The target was a BlaI/MecI/CopY family transcriptional regulator from Bacillota: MEYKLGEIEMKFADLIWENEPITSGELAKRCEKALCWKKSTTYTILRRVCDRGLFRNDSGIVTSCVSKMEFLTKRSEQFVEDTFEGSLPRFLTAFTAGKRLSEREVAALKKIIEANSR

The starting antibody Fv, numbered sequentially along each chain, was: VH: EVQLVQSGAEVKKPGASVKVSCKASGYTSDFVRTHWVRQAPGQGLEWIGGILPYIDTAKYRQKFQGRVTMTADTSTSTVYMELSSLRSEDTAVYYCARGDTEDGFSSLGYLMAVWGQGTLVTVSS VL: DVQVTQSPSSLSASVGDRVTITCRSSQSASYRKHLSSLSWYLHKPGKAPQLLIYEAFLNGSGVPDRFSGSGSGTDFTLTISSLQPEDFATYYCMQGLKSPPTFGQGTKVEIK

This is the structural model for those sequences.
């Protein structure tokens, strides 16, 4: 499963996460207001994200299969895997190449690493 | 740095409505939830609801459902909370609060990193 | 709604003391084994609340290192390693994993 959404698709997903369970018709109304989408666009994108296993449409009732927190977590994991061969040190080396980390950022990262080291 | 400035204190009679504003100054984002939290005299903090301006979506604690409306005006970076059918137990200090992008992805919904100064709403006959 | 209970409800302490406040959530606030949507706030009369700790163990911006958080699942702890005069306040934990987010009842830390 690919945990990747474009910017506009992310707004669409947030409409579901914030309003679920929601009918596909009500979702289309909210997408028209918030995204300026025609109903046909909403139904096309809804089908696509359901086919990818991110959301479910059960007889017109739309719910998520993964929470927003789970989605963002897995997206971050996939990004590091895809771009840095699963190497967190390589990701951090690249991320910090043009920036100096503040003392607070260093302290926060140390705590995160310690919490996850077991 | 973001600051949140709320409208001034209000005195209301039972059955009236109050609308409190919360204006963000400095850098801000429509992708960050603005929360409303109140504290009645002698009580703890109580979450009322929150709004995500970029998708115009508000969620409310069930006890306030039907009496509270939250709206956003993104052109002025201002969020509003309107509470109707006021009762004496609605007397409280009302705070707005926001997360920020520095608090990580797991905190996008319910973290309250920056707070307004508070608005006292007094409901008395 | 998830019930969040703090202990103690109040305590008296002197400047320099080590203070520990516990927070229990009726449902797990952890969304991963080591990641929890649990935060701590400081509140003084007449002032807005201030974020102290997020993700159970990370300090908010500008929050001194004498404040630390720990715990997972349903049980969490805020520790103030050496209490300062400005730390006399009421402290709240909040679970933010399940809607609605819910605060503990507060812990008042008073000067002895």
């Amino acid at each position: 499963m690919e945990y990747k959404l474009g910017e506009i698709e992310m707004k669409f997903a947030d409409l579901i996460w914030e309003n679920e369970p929601i009918t596909s018709g009500e979702l289309a109304k909210r997408c028209e207001k918030a995204l300026c989408w025609k109903k046909s666009t909403t139904y096309t994108i809804l089908r696509r994200v359901c086919d990818r296993g991110l959301f479910r449409n059960d007889s017109g009732i739309v719910t998520s299969c993964v929470s927003k927190m789970e989605f963002l977590t897995k997206r971050s994991e996939q990004f590091v895997e895809d771009t840095f061969e699963g190497s967190l040190p390589r990701f951090l080396t690249a991320f910090t190449a043009g920036k100096r980390l503040s003392e607070r950022e260093v302290a926060a990262l140390k705590k995160i690493i310690e919490a996850n080291s077991r | 740095e973001v600051q949140l400035v709320q409208s001034g204190a209000e005195v209301k009679k039972p059955g009236a409505s109050v609308k409190v504003s919360c204006k963000a100054s400095g850098y801000t984002s429509d992708f960050v939830r603005t929360h409303w939290v109140r504290q009645a005299p002698g009580q703890g903090l109580e979450w009322i609801g929150g709004i995500l301006p970029y998708i115009d979506t508000a969620k409310y604690r069930q006890k306030f459902q039907g009496r509270v409306t939250m709206t956003a005006d993104t052109s002025t970076s201002t969020v509003y909370m309107e509470l109707s059918s006021l009762r004496s137990e609605d007397t409280a200090v009302y705070y707005c609060a926001r997360g920020d992008t520095e608090d990580g992805f797991s905190s996008l919904g319910y973290l309250m990193a920056v707070w307004g100064q508070g608005t006292l709403v007094t409901v008395s006959s | 709604d998830v019930q969040v209970t703090q202990s103690p409800s109040s305590l008296s302490a002197s400047v320099g003391d080590r203070v520990t406040i516990t927070c229990r959530s009726s449902q797990s606030a952890s969304y991963r084994k080591h990641l929890s949507s649990l935060s701590w706030y400081l509140h003084k009369p007449g002032k807005a609340p201030q974020l102290l700790i997020y993700e159970a163990f990370l300090n908010g911006s500008g929050v001194p290192d004498r404040f630390s958080g720990s715990g997972s699942g349903t049980d969490f702890t805020l520790t103030i390693s050496s209490l300062q005069p400005e730390d006399f306040a009421t402290y709240y934990c909040m679970q933010g994993l399940k809607s609605p987010p819910t605060f503990g009842q507060g812990t008042k830390v008073e000067i002895k």

None of these antibodies was made or assayed, so every structure and binding effect is a prediction.

Step 1, heavy F105L in CDR-H3, was predicted to leave binding about the same. The phenylalanine had no consistent contact with the target, and the leucine only grazed target M69. Exchanging one hydrophobic side chain for another apparently mattered little where neither was well engaged. The starting design remained the running best.

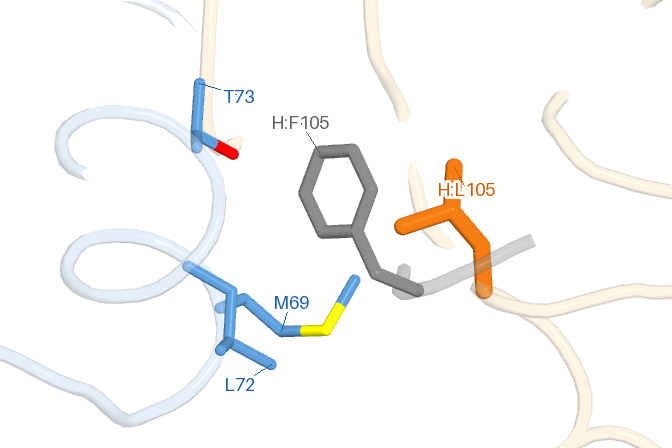
Heavy F105L is shown with target M69, L72 and T73, with the old side chain in gray, the new one in orange and target residues in blue. The close-ups each come from a single predicted structure, whose polar contacts are dashed; the discussion ignores those that don't recur across predictions.

Step 2, heavy T57K in CDR-H2, was predicted to weaken binding greatly. The threonine had rested against target E18, whereas the lysine variant could not be placed reliably on the target. A lysine near a glutamate might look attractive, but the long side chain may not have fitted where the compact threonine sat. The mutation was dropped.

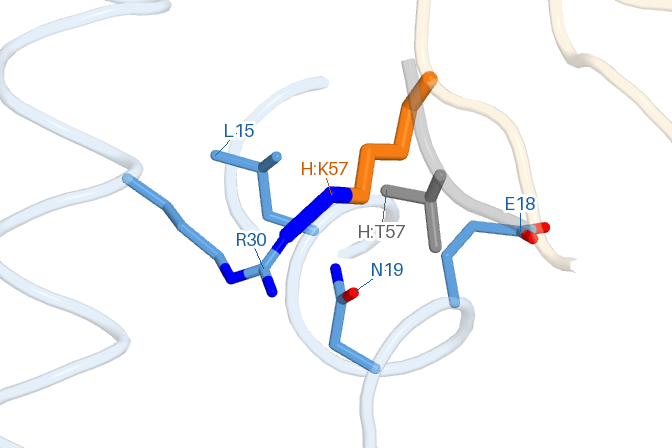
Heavy T57K is shown with target L15, E18, N19 and R30.

In step 3, light K33Q in CDR-L1 made no appreciable difference to predicted binding. The lysine had been close to another positive charge, target R118, and the neutral glutamine had no lasting partner. Elsewhere, heavy I55 reached target K11, light H34 hydrogen-bonded to target N116, and a backbone hydrogen bond linked light F57 with target K111. Neither these additions nor the removal of a possible repulsion brought a net benefit, and the lysine stayed.

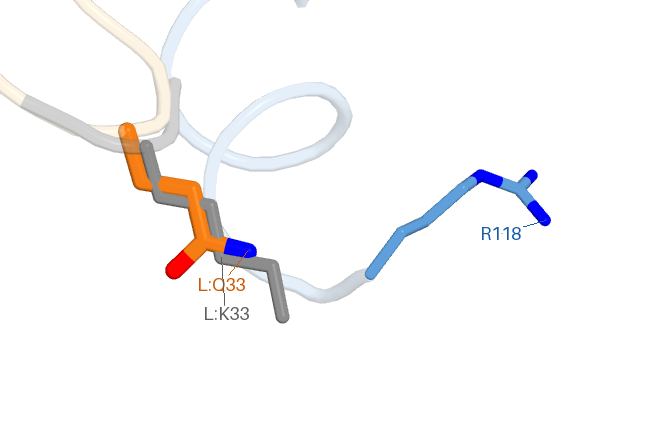
Light K33Q is shown with target R118.

The step 4 variant, heavy Y54K in CDR-H2, was predicted to bind far more weakly. The tyrosine had lain against target K11 and D14 and hydrogen-bonded to D14. With lysine, no dependable complex emerged. Lysine could in principle pair with the aspartate, but it lacks the ring's broad surface and would bring positive charge near target K11, either of which may explain the loss. The tyrosine was retained.

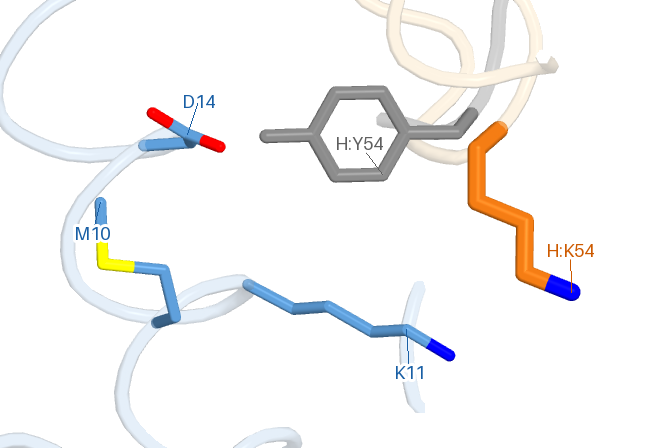
Heavy Y54K is shown with target M10, K11 and D14.

Step 5, heavy D103Y in CDR-H3, was predicted to strengthen binding. The aspartate had made no stable contact, while the tyrosine settled against target R104. That arginine also gained a backbone hydrogen bond with heavy E102 and a hydrogen bond with light Y54, and heavy F105 came to rest on target M69. An aromatic ring suits the flat guanidinium group and aliphatic stem of arginine, and it may have held R104 within reach of other partners. This variant became the running best.

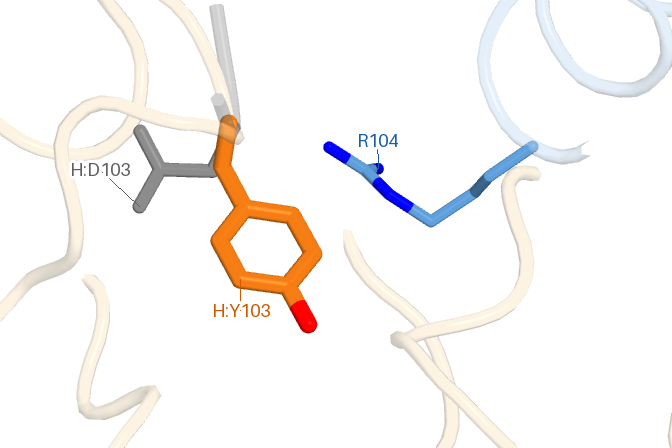
Heavy D103Y is shown with target R104.

Step 6 combined heavy R33Y + L52N, in CDR-H1 and CDR-H2, and was predicted to weaken binding. Both original residues had engaged target E18, the arginine through a salt bridge and the leucine through packing. The new tyrosine still touched E18 and hydrogen-bonded to it, but the asparagine found no regular partner. Heavy Y54 also lost its hold on target D14, although heavy T57 gained a hydrogen bond to target N19. A poorer grip on the two acidic residues was a plausible cause, with neither mutation's share isolated. Both were discarded.

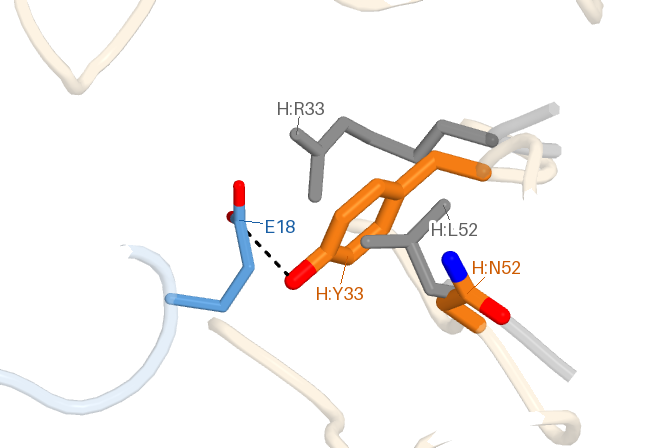
Heavy R33Y + L52N is shown with target E18.

With light F57Y in CDR-L2, step 7 left predicted binding essentially unchanged. Either ring lay against target K111, I112 and A115, suggesting that the shared aromatic surface was what this helix accommodated. The added hydroxyl made no new hydrogen bond, and the one between light Y54 and target R104 disappeared. The running best kept its phenylalanine.

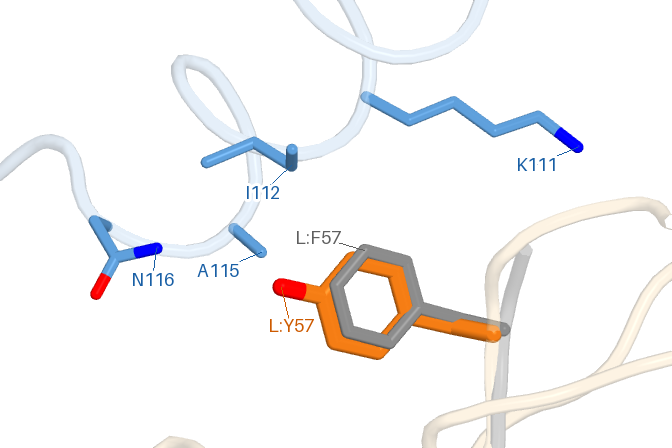
Light F57Y is shown with target K111, I112, A115 and N116.

Step 8, heavy T57R + light N59Y, was predicted to weaken binding sharply. The threonine had contacted target E18, and the CDR-L2 asparagine had hydrogen-bonded to target K111. The double mutant had no trustworthy binding geometry from which to read new contacts. The result echoed step 2, consistent with heavy position 57 disfavoring long, positive side chains, although the light mutation could also have contributed. Neither was carried forward.

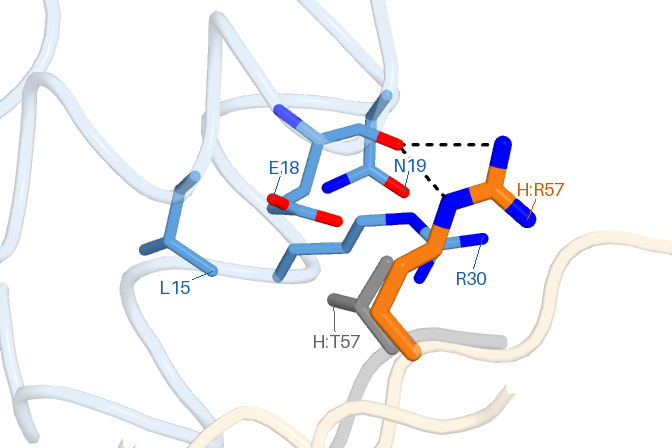
Heavy T57R is shown with target L15, E18, N19 and R30.

In step 9, the heavy D56V variant was predicted to bind about as tightly as the running best. This CDR-H2 aspartate had formed a salt bridge with target K33, and valine instead nestled against target K33 and A34. Nonpolar contact seemed to compensate for the lost charge pair, which is plausible because lysine offers a hydrocarbon stem as well as a charged tip. The aspartate remained.

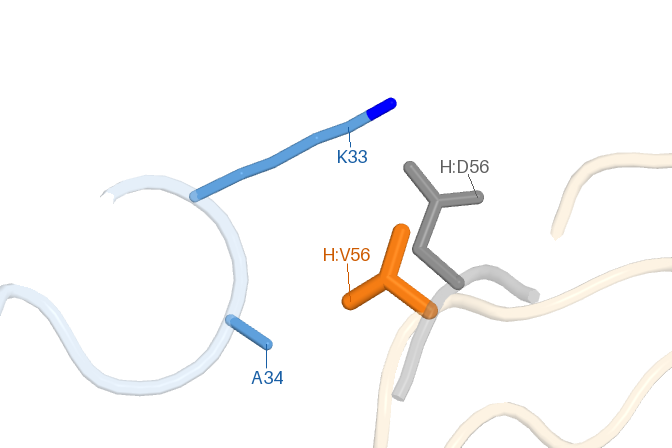
Heavy D56V is shown with target K33 and A34.

Step 10, light R32G + H34Y in CDR-L1, had little effect on predicted binding. Glycine gave up the arginine's contact with target T73 and its salt bridge to target E77, but also removed a positive charge near target K74. Tyrosine leaned on target N116 just as histidine had. The arginine's attractions and repulsion may have roughly cancelled, or the two mutations may have offset each other. The pair was not adopted.

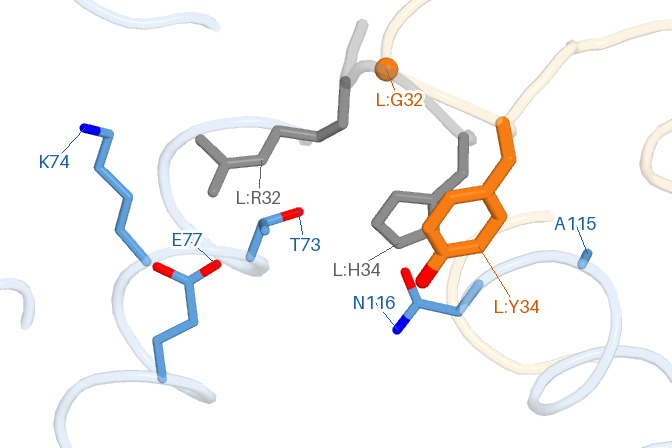
Light R32G + H34Y is shown with target T73, K74, E77, A115 and N116.

Heavy F31W + E102R, in step 11, was likewise predicted to leave binding much as it was. In CDR-H1, the larger tryptophan reached target E7 and M10, where phenylalanine had made no persistent contact. In CDR-H3, the glutamate had held target R104 through packing, a salt bridge and a backbone hydrogen bond, while the like-charged arginine hardly met it. A gain at one site may have paid for a loss at the other. The running best did not change.

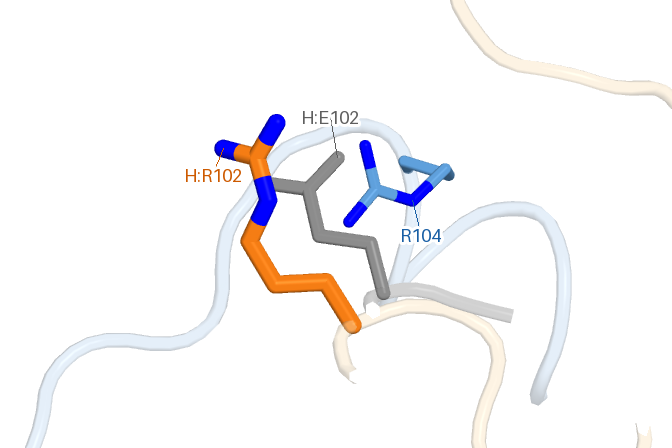
Heavy E102R is shown with target R104.

The step 12 variant, heavy Y54T + Y103K, was predicted to bind much more weakly. It lacked both the ring that had covered target K11 and D14 and the ring beside target R104, and its position on the target was uncertain. Threonine was probably too short to replace the first tyrosine, and lysine may have been repelled by R104. Steps 4 and 5 had pointed to both positions, but the damage could not be divided between them. Both tyrosines stayed.

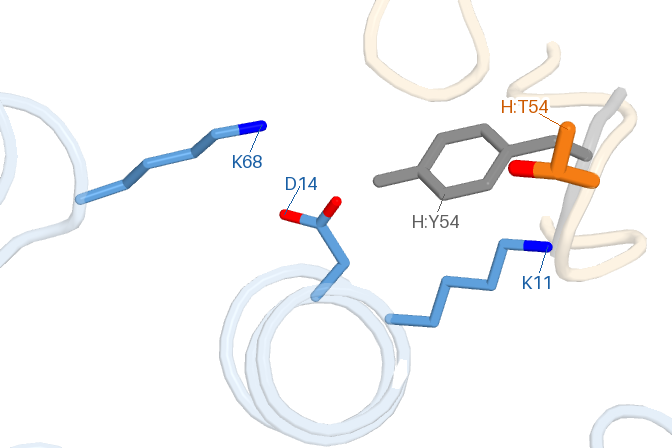
Heavy Y54T is shown with target K11, D14 and K68.

Step 13, light Y31F in CDR-L1, was predicted to strengthen binding. Tyrosine had contacted target M69, and phenylalanine extended that contact to target E70. Light L35 also met M69, while light H34 rested on target A115 and hydrogen-bonded to its backbone. Target R104 lost its hydrogen bonds with heavy E102 and light Y54. Removing the hydroxyl may have let the ring sit more snugly on the helix without burying a polar group. The mutation joined heavy D103Y in the running best.

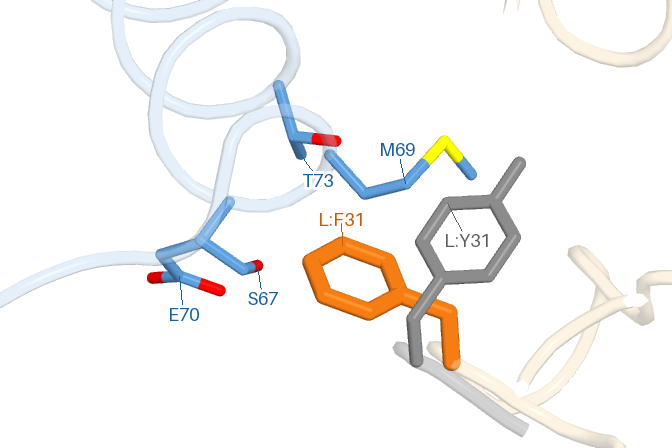
Light Y31F is shown with target S67, M69, E70 and T73.

In step 14, heavy S107P + light H34Y gave a variant predicted to bind more tightly. The CDR-H3 serine had lacked a stable partner, whereas proline fitted against target K68, M69 and L72. The tyrosine only brushed target N116, giving up the histidine's packing there and its contacts with target A115. Light L97 replaced light L35 against M69. Proline's nonpolar ring and restricted backbone offered a likely explanation, but it was never tried alone, so the gain belonged to the pair. Both entered the running best.

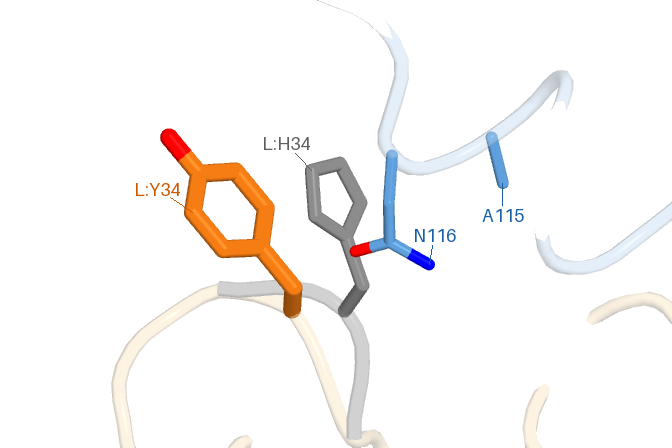
Light H34Y is shown with target A115 and N116.

Step 15, heavy I55F in CDR-H2, was predicted to weaken binding. Isoleucine had spanned target D14, L15 and E18, and phenylalanine kept the first two but exchanged E18 for target A34. Neighboring heavy Y54 lost its packing and hydrogen bond with D14, as in step 6. Heavy K59 gained a hydrogen bond to the E18 backbone and light Y34 settled on target N116, without making up the difference. The bulkier ring probably disturbed the loop's fit, and the isoleucine was kept.

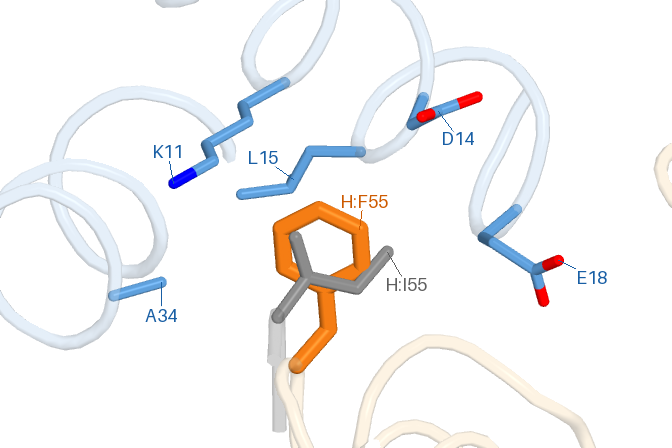
Heavy I55F is shown with target K11, D14, L15, E18 and A34.

Step 16, light F31N + G60P, was predicted to weaken binding severely. Phenylalanine had by then covered target M69, E70 and T73, of which asparagine retained only M69. The CDR-L2 proline scarcely reached target R104, where glycine had made no regular contact. Three other interactions vanished: heavy P107 with target K68, light L97 with target M69, and the salt bridge from light R32 to target E70. New contacts from heavy I55, heavy L108 and light Y34 did not compensate. Losing the ring may have loosened the patch around M69, though proline could also have strained its own loop. The pair was rejected.

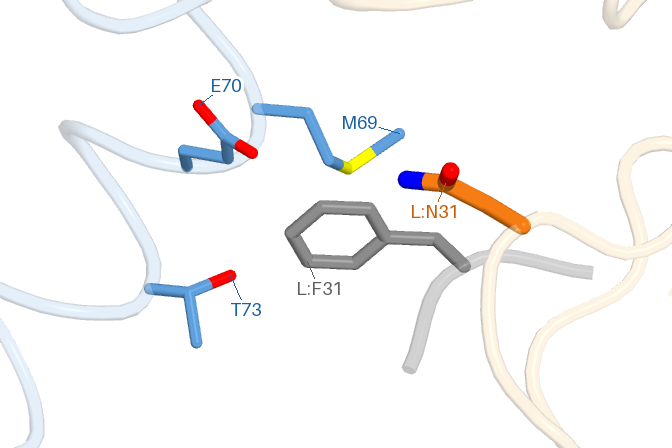
Light F31N is shown with target M69, E70 and T73.

The best design overall came from step 14, carried heavy D103Y + S107P and light Y31F + H34Y, and was predicted to bind far more tightly than the start: VH: EVQLVQSGAEVKKPGASVKVSCKASGYTSDFVRTHWVRQAPGQGLEWIGGILPYIDTAKYRQKFQGRVTMTADTSTSTVYMELSSLRSEDTAVYYCARGDTEYGFSPLGYLMAVWGQGTLVTVSS VL: DVQVTQSPSSLSASVGDRVTITCRSSQSASFRKYLSSLSWYLHKPGKAPQLLIYEAFLNGSGVPDRFSGSGSGTDFTLTISSLQPEDFATYYCMQGLKSPPTFGQGTKVEIK

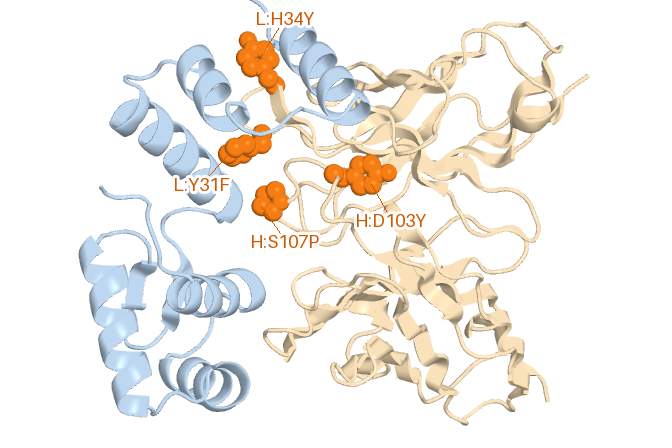
The final complex is shown with the target in pale blue, the binder in pale orange and the side chains that differ from the start as orange spheres.

Taken together, the predictions favored a binder that engaged three helical patches. At target K11, D14, L15 and E18, they favored tyrosine at heavy 54, isoleucine at heavy 55 and compact threonine at heavy 57, with heavy R33 and L52 holding E18. Around target M69, they favored nonpolar surface: phenylalanine at light 31 and proline at heavy 107, the latter assessed only alongside light Y34, supported by heavy F105, heavy L108 and light L97. From target R104 to A115, they favored tyrosine at heavy 103 against the arginine, while an aromatic ring at light 57, leucine at light 58 and hydrogen-bonding asparagine at light 59 lined the helix.

Heavy 56 and light 33 tolerated the alternatives tried, and light 57 accepted either ring. The predictions argued against long, positive side chains at heavy 57, extra bulk at heavy 55, and variants that removed the rings at heavy 54, heavy 103 or light 31, although the last two were removed only in pairs of mutations. Both variants in which heavy Y54 was pulled off target D14 were predicted to bind more weakly, which marked that contact as one to preserve.